# A nanobody against a Bacteroidota phosphoribosylpyrophosphate synthetase

The target is a protein from Bacteroidota annotated as phosphoribosylpyrophosphate synthetase, and the sequence may cover just one domain. The binder is a nanobody with three variable loops, CDR1 to CDR3, numbered sequentially along the chain. All structures and binding changes here come from computer modelling of the interface, and none is measured.

Target: MTKRSYTSLSEAVNDLVKEGYKENFRSEIDFIKALHSGHTYKPEDLVITEIFRFEGMTNPADSTELFVIETKDGVRGTMVVSFGAKHSQNEDLIRRIEVNRNSF

Starting nanobody: QVQLVESGGGLVQAGGSLKVSCAASGRTSGLVVMAWFRQAPGKEREFVSGIVGKFITRYADSVKGRFTISRDNTKNTVSLQMDSLKPEDTAVYYCAAADNLTGNVLSEEAYDYWGQGTQVTVSS

Predicted complex (target, then binder):
Amino acid sequence: MTKRSYTSLSEAVNDLVKEGYKENFRSEIDFIKALHSGHTYKPEDLVITEIFRFEGMTNPADSTELFVIETKDGVRGTMVVSFGAKHSQNEDLIRRIEVNRNSF
Amino acid sequence: QVQLVESGGGLVQAGGSLKVSCAASGRTSGLVVMAWFRQAPGKEREFVSGIVGKFITRYADSVKGRFTISRDNTKNTVSLQMDSLKPEDTAVYYCAAADNLTGNVLSEEAYDYWGQGTQVTVSS
Repeated sequence: MTKRSYTSLSEAVNDLVKEGYKENFRSEIDFIKALHSGHTYKPEDLVITEIFRFEGMTNPADSTELFVIETKDGVRGTMVVSFGAKHSQNEDLIRRIEVNRNSF
Repeated sequence: QVQLVESGGGLVQAGGSLKVSCAASGRTSGLVVMAWFRQAPGKEREFVSGIVGKFITRYADSVKGRFTISRDNTKNTVSLQMDSLKPEDTAVYYCAAADNLTGNVLSEEAYDYWGQGTQVTVSS
């Protein structure tokens, strides 16, 4: 119902962890890795349910997006994506992840 | 606080192509998602295509393969290239945007800002 809003990345991550989004995901070349469990996922096994954007005060190029993610096997976590780095392979992989608000 | 203005609508023959564009103005830094919806006469407004963040794109099944969404984040402009147009694509096309994605990208409720729409008419 009420849309959540955050002023900083650390505030968002802390709140999401309290809500059960405890995993930390990282996009690799060919898969998404859950850093805490060590499990790997295909993009088809994930859904992005929310995205928050955090900008630098003076330069939008310093922006960061926080992806809120659920997996088909019930794991909940987040993935931080920073702009300004070359990541064309990561873009192709991330493009395949479903984007929906629906929780599983 | 954010205004969206669509342009590029018009009349086109079936099989033809058309590009619609949406310019965002006002406080526009940080728009996470921009999307196109359309409403045909007598129908509910429906999702057409969206771009989330810098490069994540989504398309309604009815337009996939024919429509291409693109975004210029420097200008906060989103465009929809519509190829192989059919009479069924006739509608008012609305631009929509949100600061963050906190809902279903396919649902109107996910979007905070809406344009006035631009008419696209595809004649047979």

The site on the target takes in strand residues such as Ile48 to Arg53, Glu65, Phe67 and Val81, a helix bearing Glu91, Ile94 and Arg95, and loops that include Lys3 and Ile97 to Ser103. Each round edits the running best, initially the starting nanobody, and is compared with it.

Round 1. The edit p.Asn100Leu replaces a CDR3 amide with a branched hydrocarbon. The starting nanobody has no reliable placement on the target, so the old residue has no known partners. The variant shows reduced predicted binding and is dropped. It too lacks a dependable pose, leaving the loss unexplained.

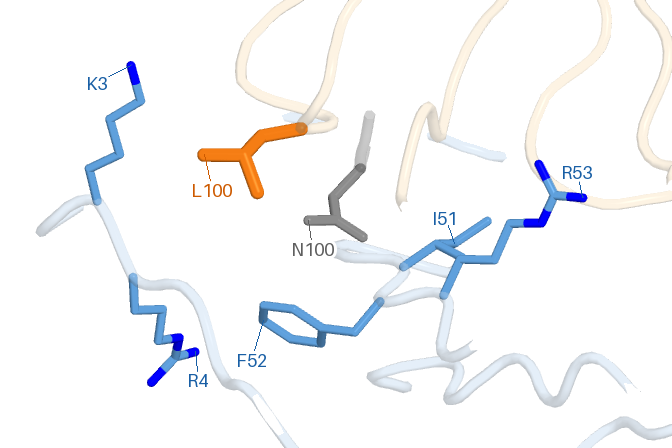
The p.Asn100Leu edit near target Ile51, Phe52 and Arg53, with the old side chain gray, the new one orange and target residues blue. These views use one predicted model apiece and draw its polar contacts as dashes; some don't hold up in repeat predictions, and the text doesn't count them.

Round 2. Together, p.Gly30Leu, p.Phe55Lys and p.Gly103Arg enlarge glycines in CDR1 and CDR3 and exchange a CDR2 ring for a positive charge. For this binder, the set is predicted to hinder binding. Placement remains uncertain, and no single edit can be blamed.

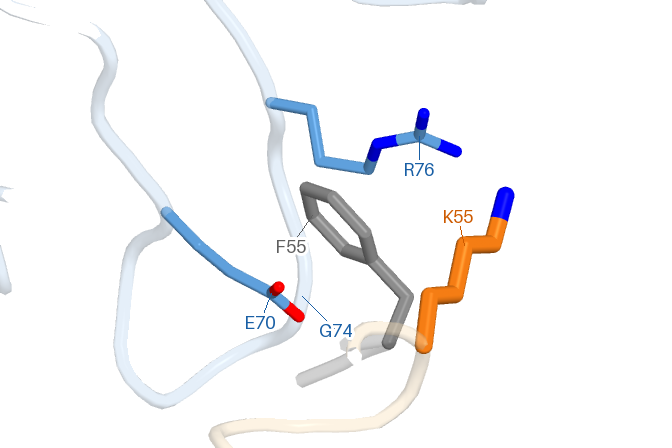
The p.Phe55Lys edit with target Glu70, Gly74 and Arg76, the old binder overlaid on the new pose.

Round 3. The edits p.Gly30Gln, p.Ile56Thr and p.Leu106Phe put polar groups in CDR1 and CDR2 and a ring in CDR3. The computed effect on binding is unfavorable. No trustworthy contacts are available to explain it.

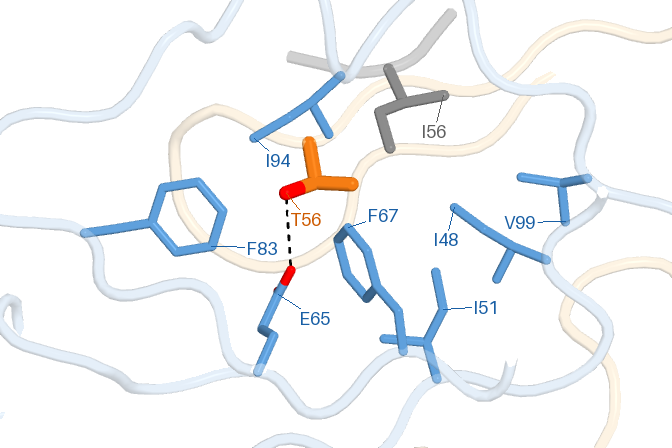
The p.Ile56Thr edit among target Ile48, Phe67, Ile94 and Val99.

Round 4. Small polar side chains enter CDR1 and CDR3 through p.Ser29Thr, p.Gly30Asn and p.Gly103Thr. The variant shows essentially unchanged predicted binding and is not kept. With the pose still unsettled, this is weak evidence that these positions tolerate change.

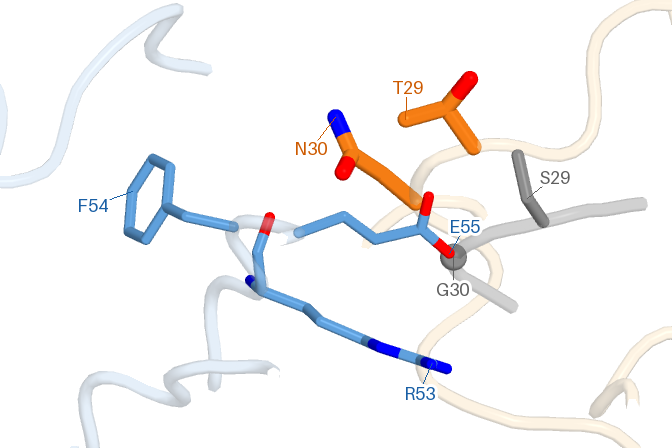
The p.Gly30Asn and p.Ser29Thr edits beside target Arg53, Phe54 and Glu55.

Round 5. The edit p.Val32Ile lengthens a CDR1 side chain by one carbon. For this binder, it is predicted to be roughly binding-neutral, and valine stays. The change conserves hydrophobicity and branching, and the docking remains unresolved.

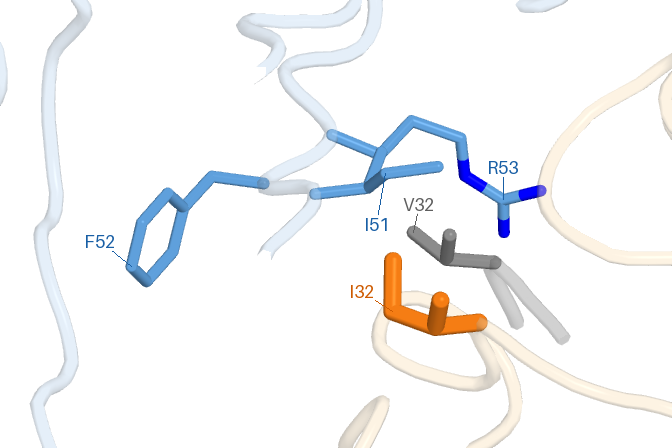
The p.Val32Ile edit beside target Ile51, Phe52 and Arg53.

Round 6. The edits p.Val32Pro, p.Gly53Asp and p.Val105Thr alter CDR1, CDR2 and CDR3, respectively. Their modelled effect on binding is unfavorable. Adding proline and removing glycine both restrict a backbone, but without a credible pose the cause is unknown.

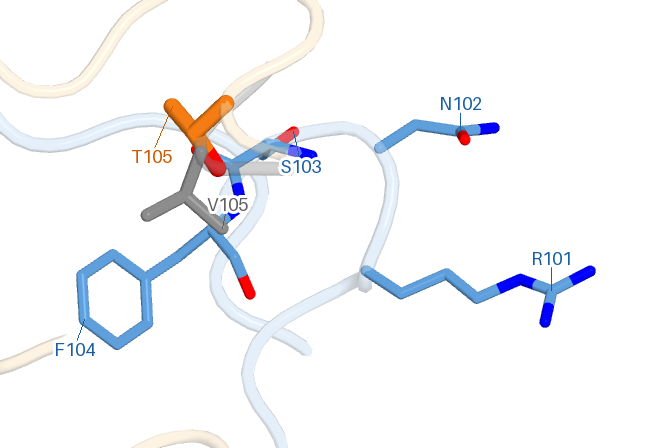
The p.Val105Thr edit with target Arg101 to Phe104, the old binder overlaid on the new pose.

Round 7. The edit p.Ile56Val trims one carbon from a CDR2 side chain. The variant shows reduced predicted binding. Its placement is unreliable, though this and round 3 hint that isoleucine's full hydrophobic bulk is useful.

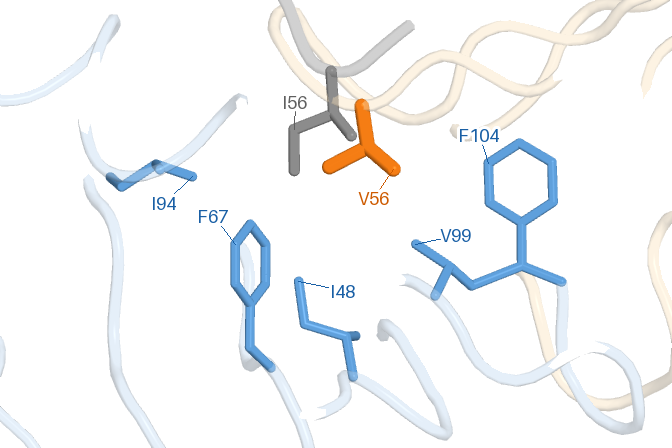
The p.Ile56Val edit among target Ile48, Phe67, Ile94 and Val99.

Round 8. In CDR2, p.Val52Gln exchanges a compact hydrocarbon for a longer amide. For this binder, it is predicted to hinder binding. The position may prefer a nonpolar group, but no firm contacts confirm this. The starting nanobody remains the running best.

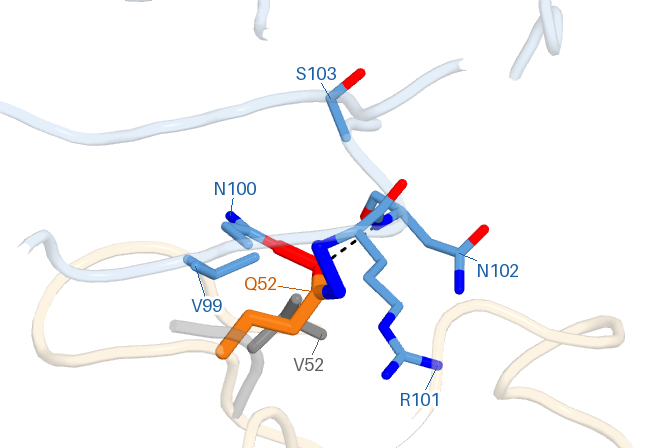
The p.Val52Gln edit with target Val99 to Ser103, the old binder overlaid on the new pose.

Round 9. The edit p.Lys54Phe exchanges a flexible, charged CDR2 side chain for an aromatic ring. The computed effect on binding is strongly favorable, and the variant becomes the running best. A well-defined pose appears, with binder Phe54 lying against target Arg53, Ser63, Thr64, Glu65, Val81, Ser82 and Phe83 and making a backbone hydrogen bond to Glu65. The ring probably covers the nonpolar parts of these residues, whereas lysine would bring a hard-to-bury charge close to target Arg53.

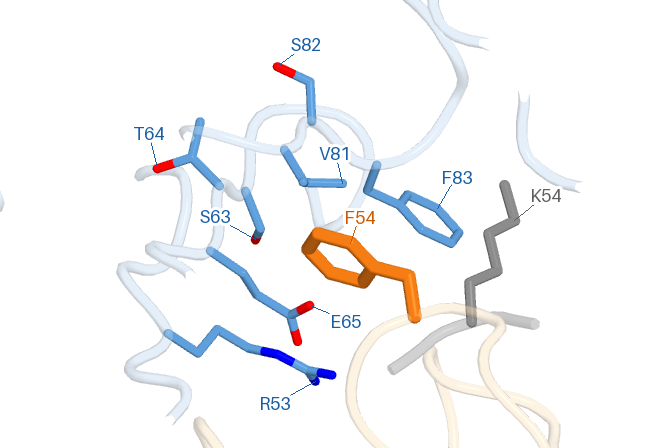
The p.Lys54Phe edit among target Arg53, Glu65, Val81 and Phe83.

Round 10. The edits p.Val52Pro, p.Phe54Trp and p.Arg58Tyr all fall in CDR2. Beforehand, binder Val52 rests on target Val99, Phe54 occupies the patch just described, and Arg58 grazes target Glu98 and Val99. The variant shows greatly reduced predicted binding and is dropped. The defined pose is lost. Tryptophan may be too large, or proline may distort the loop, but the edits cannot be separated.

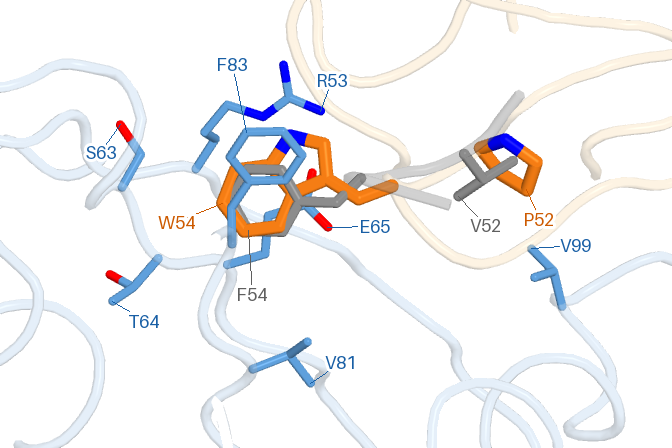
The p.Phe54Trp and p.Val52Pro edits with target Arg53, Glu65, Phe83 and Val99.

Round 11. The edit p.Asn104Ala removes a CDR3 amide that lightly touches target Asn100 and Asn102. For this binder, it is predicted to hinder binding. Alanine only brushes Asn102. Elsewhere, binder Thr74 meets target Ala61, while binder Gly30 loses its backbone hydrogen bond to target Glu55. That distant loss suggests the asparagine helps set the binder's seating.

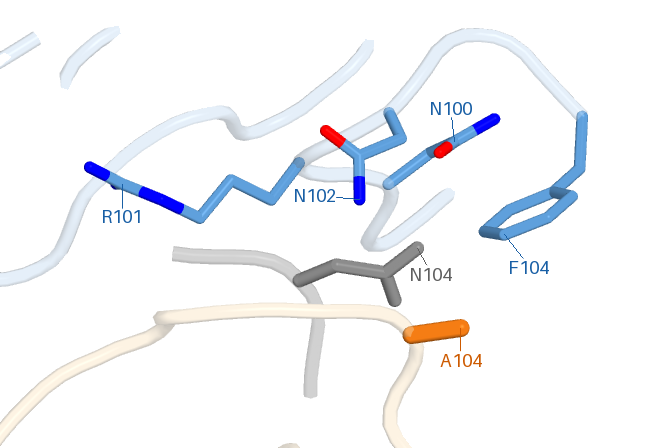
The p.Asn104Ala edit beside target Asn100, Arg101 and Asn102.

Round 12. The edits are p.Leu31Glu, p.Val32Lys and p.Asn100Met. Binder Leu31 makes a backbone hydrogen bond to target Arg53, and Val32 lies against Ile51 and Arg53. Binder Asn100 contacts target Phe52 and hydrogen-bonds to the Arg53 backbone. The modelled effect on binding is strongly unfavorable. Both new charged residues barely reach the target, and methionine meets target Lys3 instead of Phe52. Binder Gly30 loses its bond to Glu55, and binder Phe54 leaves Val81 and Ser82. Long or charged side chains may fit poorly along this strand, loosening the neighboring contacts.

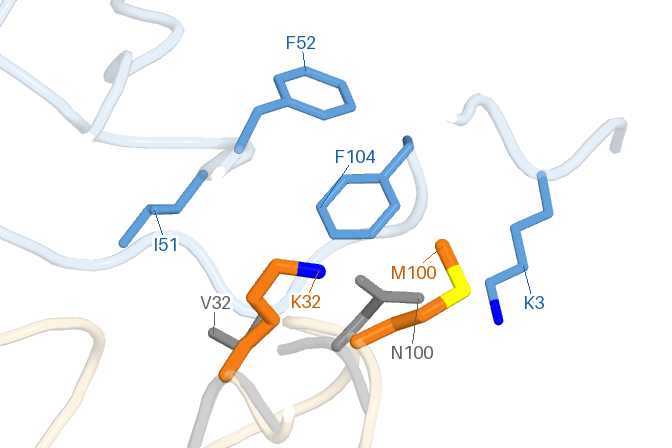
The p.Asn100Met and p.Val32Lys edits with target Lys3, Ile51 and Phe52, the old binder overlaid on the new pose.

Round 13. The edits are p.Leu31Phe, p.Phe55Met and p.Ile56Val. Binder Leu31 has its bond to target Arg53, and Ile56 sits against target Phe67 and Ile94. Binder Phe55 covers target Val81, Glu91, Ile94 and Arg95, with a backbone hydrogen bond to Arg95. The variant shows reduced predicted binding. Phe31 only skims Arg53, Met55 keeps the helix contacts but loses Val81 and the hydrogen bond, and Val56 contacts Val99 instead of its former partners. The slimmer CDR2 pair plausibly underfills the space between strands and helix, in keeping with round 7.

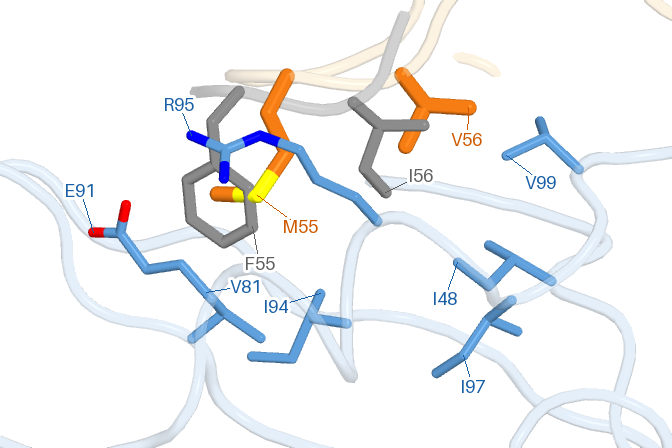
The p.Phe55Met and p.Ile56Val edits among target Val81, Ile94, Arg95 and Val99.

Round 14. The edits p.Leu31His, p.Ile56Gly and p.Asn100Ala replace residues that engage target Arg53, the Phe67 and Ile94 pair, and Phe52 with Arg53, respectively. For this binder, the set is predicted to hinder binding. His31 and Gly56 hold no lasting contact, while Ala100 still meets Phe52. The pose shifts: binder Gly30 bonds to Arg53 instead of Glu55, binder Phe54 trades Arg53 and Ser63 for Glu91, and Phe55 reaches Ile48. Losing the isoleucine's packing may let the binder slide, although no edit is isolated.

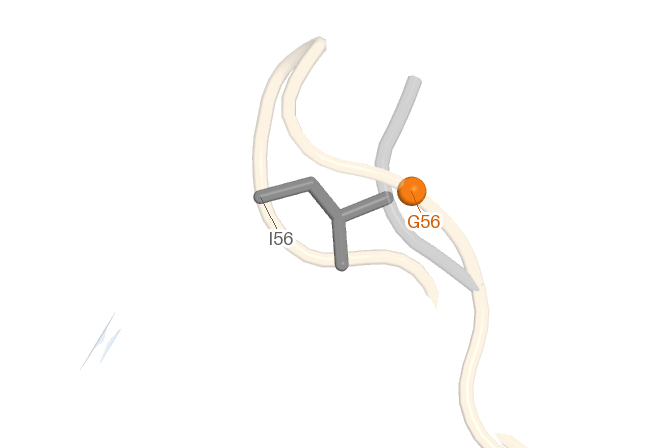
The p.Ile56Gly edit, with the old binder overlaid on the new pose and no target residue near enough to draw.

Round 15. The edit p.Val105Tyr enlarges a CDR3 residue that just grazes target Val99. The computed effect on binding is favorable, and the variant becomes the running best, carrying Phe54 and Tyr105. Tyrosine lies against target Val99 and Asn100 and makes a backbone hydrogen bond to Asn100. Its broad ring likely spans a gap that valine leaves open.

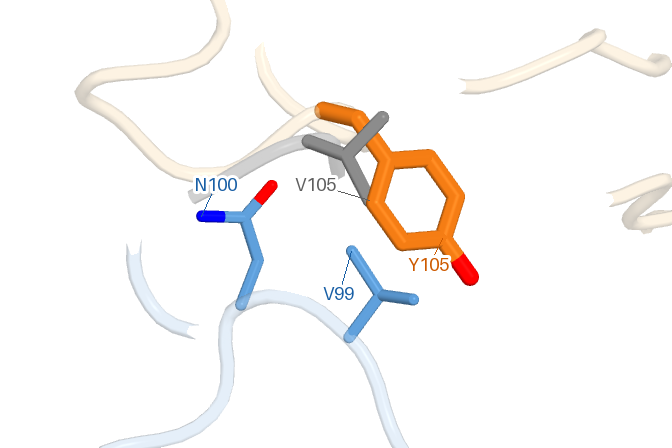
The p.Val105Tyr edit beside target Val99 and Asn100.

Round 16. The edits are p.Val52Leu, p.Asn100Ala and p.Ala110Leu. In the running best, binder Val52 skims target Ile51 and Val99, binder Asn100 rests on Phe52, and Ala110 brushes Lys3. The variant shows improved predicted binding and becomes the running best. Leu52 settles against Val99, Ala100 retains Phe52, and Leu110 has no stable target contact. Binder Asn104 gains contact with Arg101, while Gly103 loses a backbone hydrogen bond to target Asn100. Leucine's longer nonpolar reach at position 52 is a plausible contributor, but credit belongs to the set.

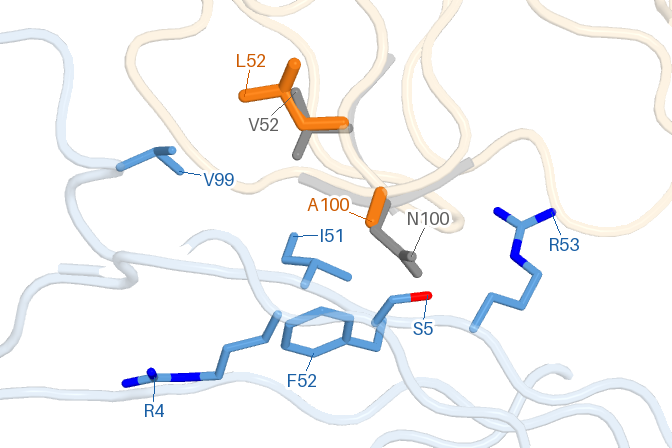
The p.Asn100Ala and p.Val52Leu edits with target Ile51, Phe52, Arg53 and Val99.

The best design overall carries p.Val52Leu, p.Lys54Phe, p.Asn100Ala, p.Val105Tyr and p.Ala110Leu. It has a confidently modelled interface and far better predicted binding than the start.

Final nanobody: QVQLVESGGGLVQAGGSLKVSCAASGRTSGLVVMAWFRQAPGKEREFVSGILGFFITRYADSVKGRFTISRDNTKNTVSLQMDSLKPEDTAVYYCAAADALTGNYLSEELYDYWGQGTQVTVSS

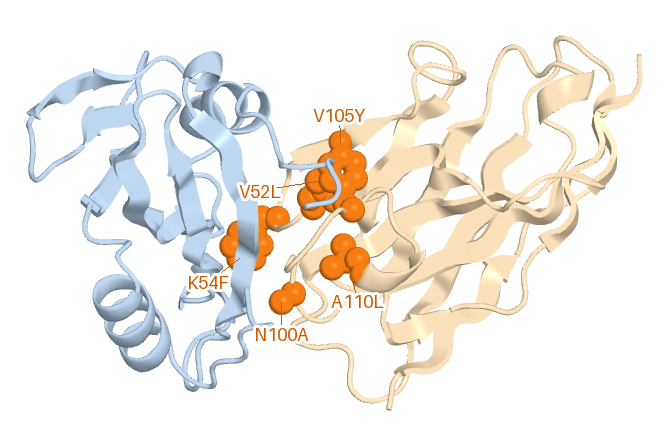
The final complex, with the target pale blue, the binder pale orange and side chains that differ from the start as orange spheres.

For this target, the predictions favor a hydrophobic CDR2 above all. Phenylalanine at binder position 54, on the patch around target Arg53, Glu65 and Phe83, has the strongest support. Beside it, Phe55 covers the target helix, Ile56 meets Phe67 and Ile94, and Leu52 meets Val99, while Arg58 hydrogen-bonds to the target backbone at Arg95 and Ile97.

In CDR3, the predictions favor tyrosine at 105, finally lying on target Val99 and Arg101, and asparagine at 104, which bonds to the Arg101 backbone. Binder Leu101 pairs backbone to backbone with target Ile51, and Asp112 forms a salt bridge with Lys3, though neither is tested by an edit. Compact residues appear to suit position 100, against target Phe52, and position 32, against Ile51 and Arg53, with binder Gly30 bonding to Glu55 nearby.

The predictions disfavor lysine at 54, shrinking Ile56, glutamine at 52, leucine at 100 and alanine at 104, although the results at 56, 52 and 100 come from uncertain poses. Evidence from combined edits also cautions against replacing Leu31 or Phe55, placing charge or proline at 32, and pairing proline at 52 with tryptophan at 54.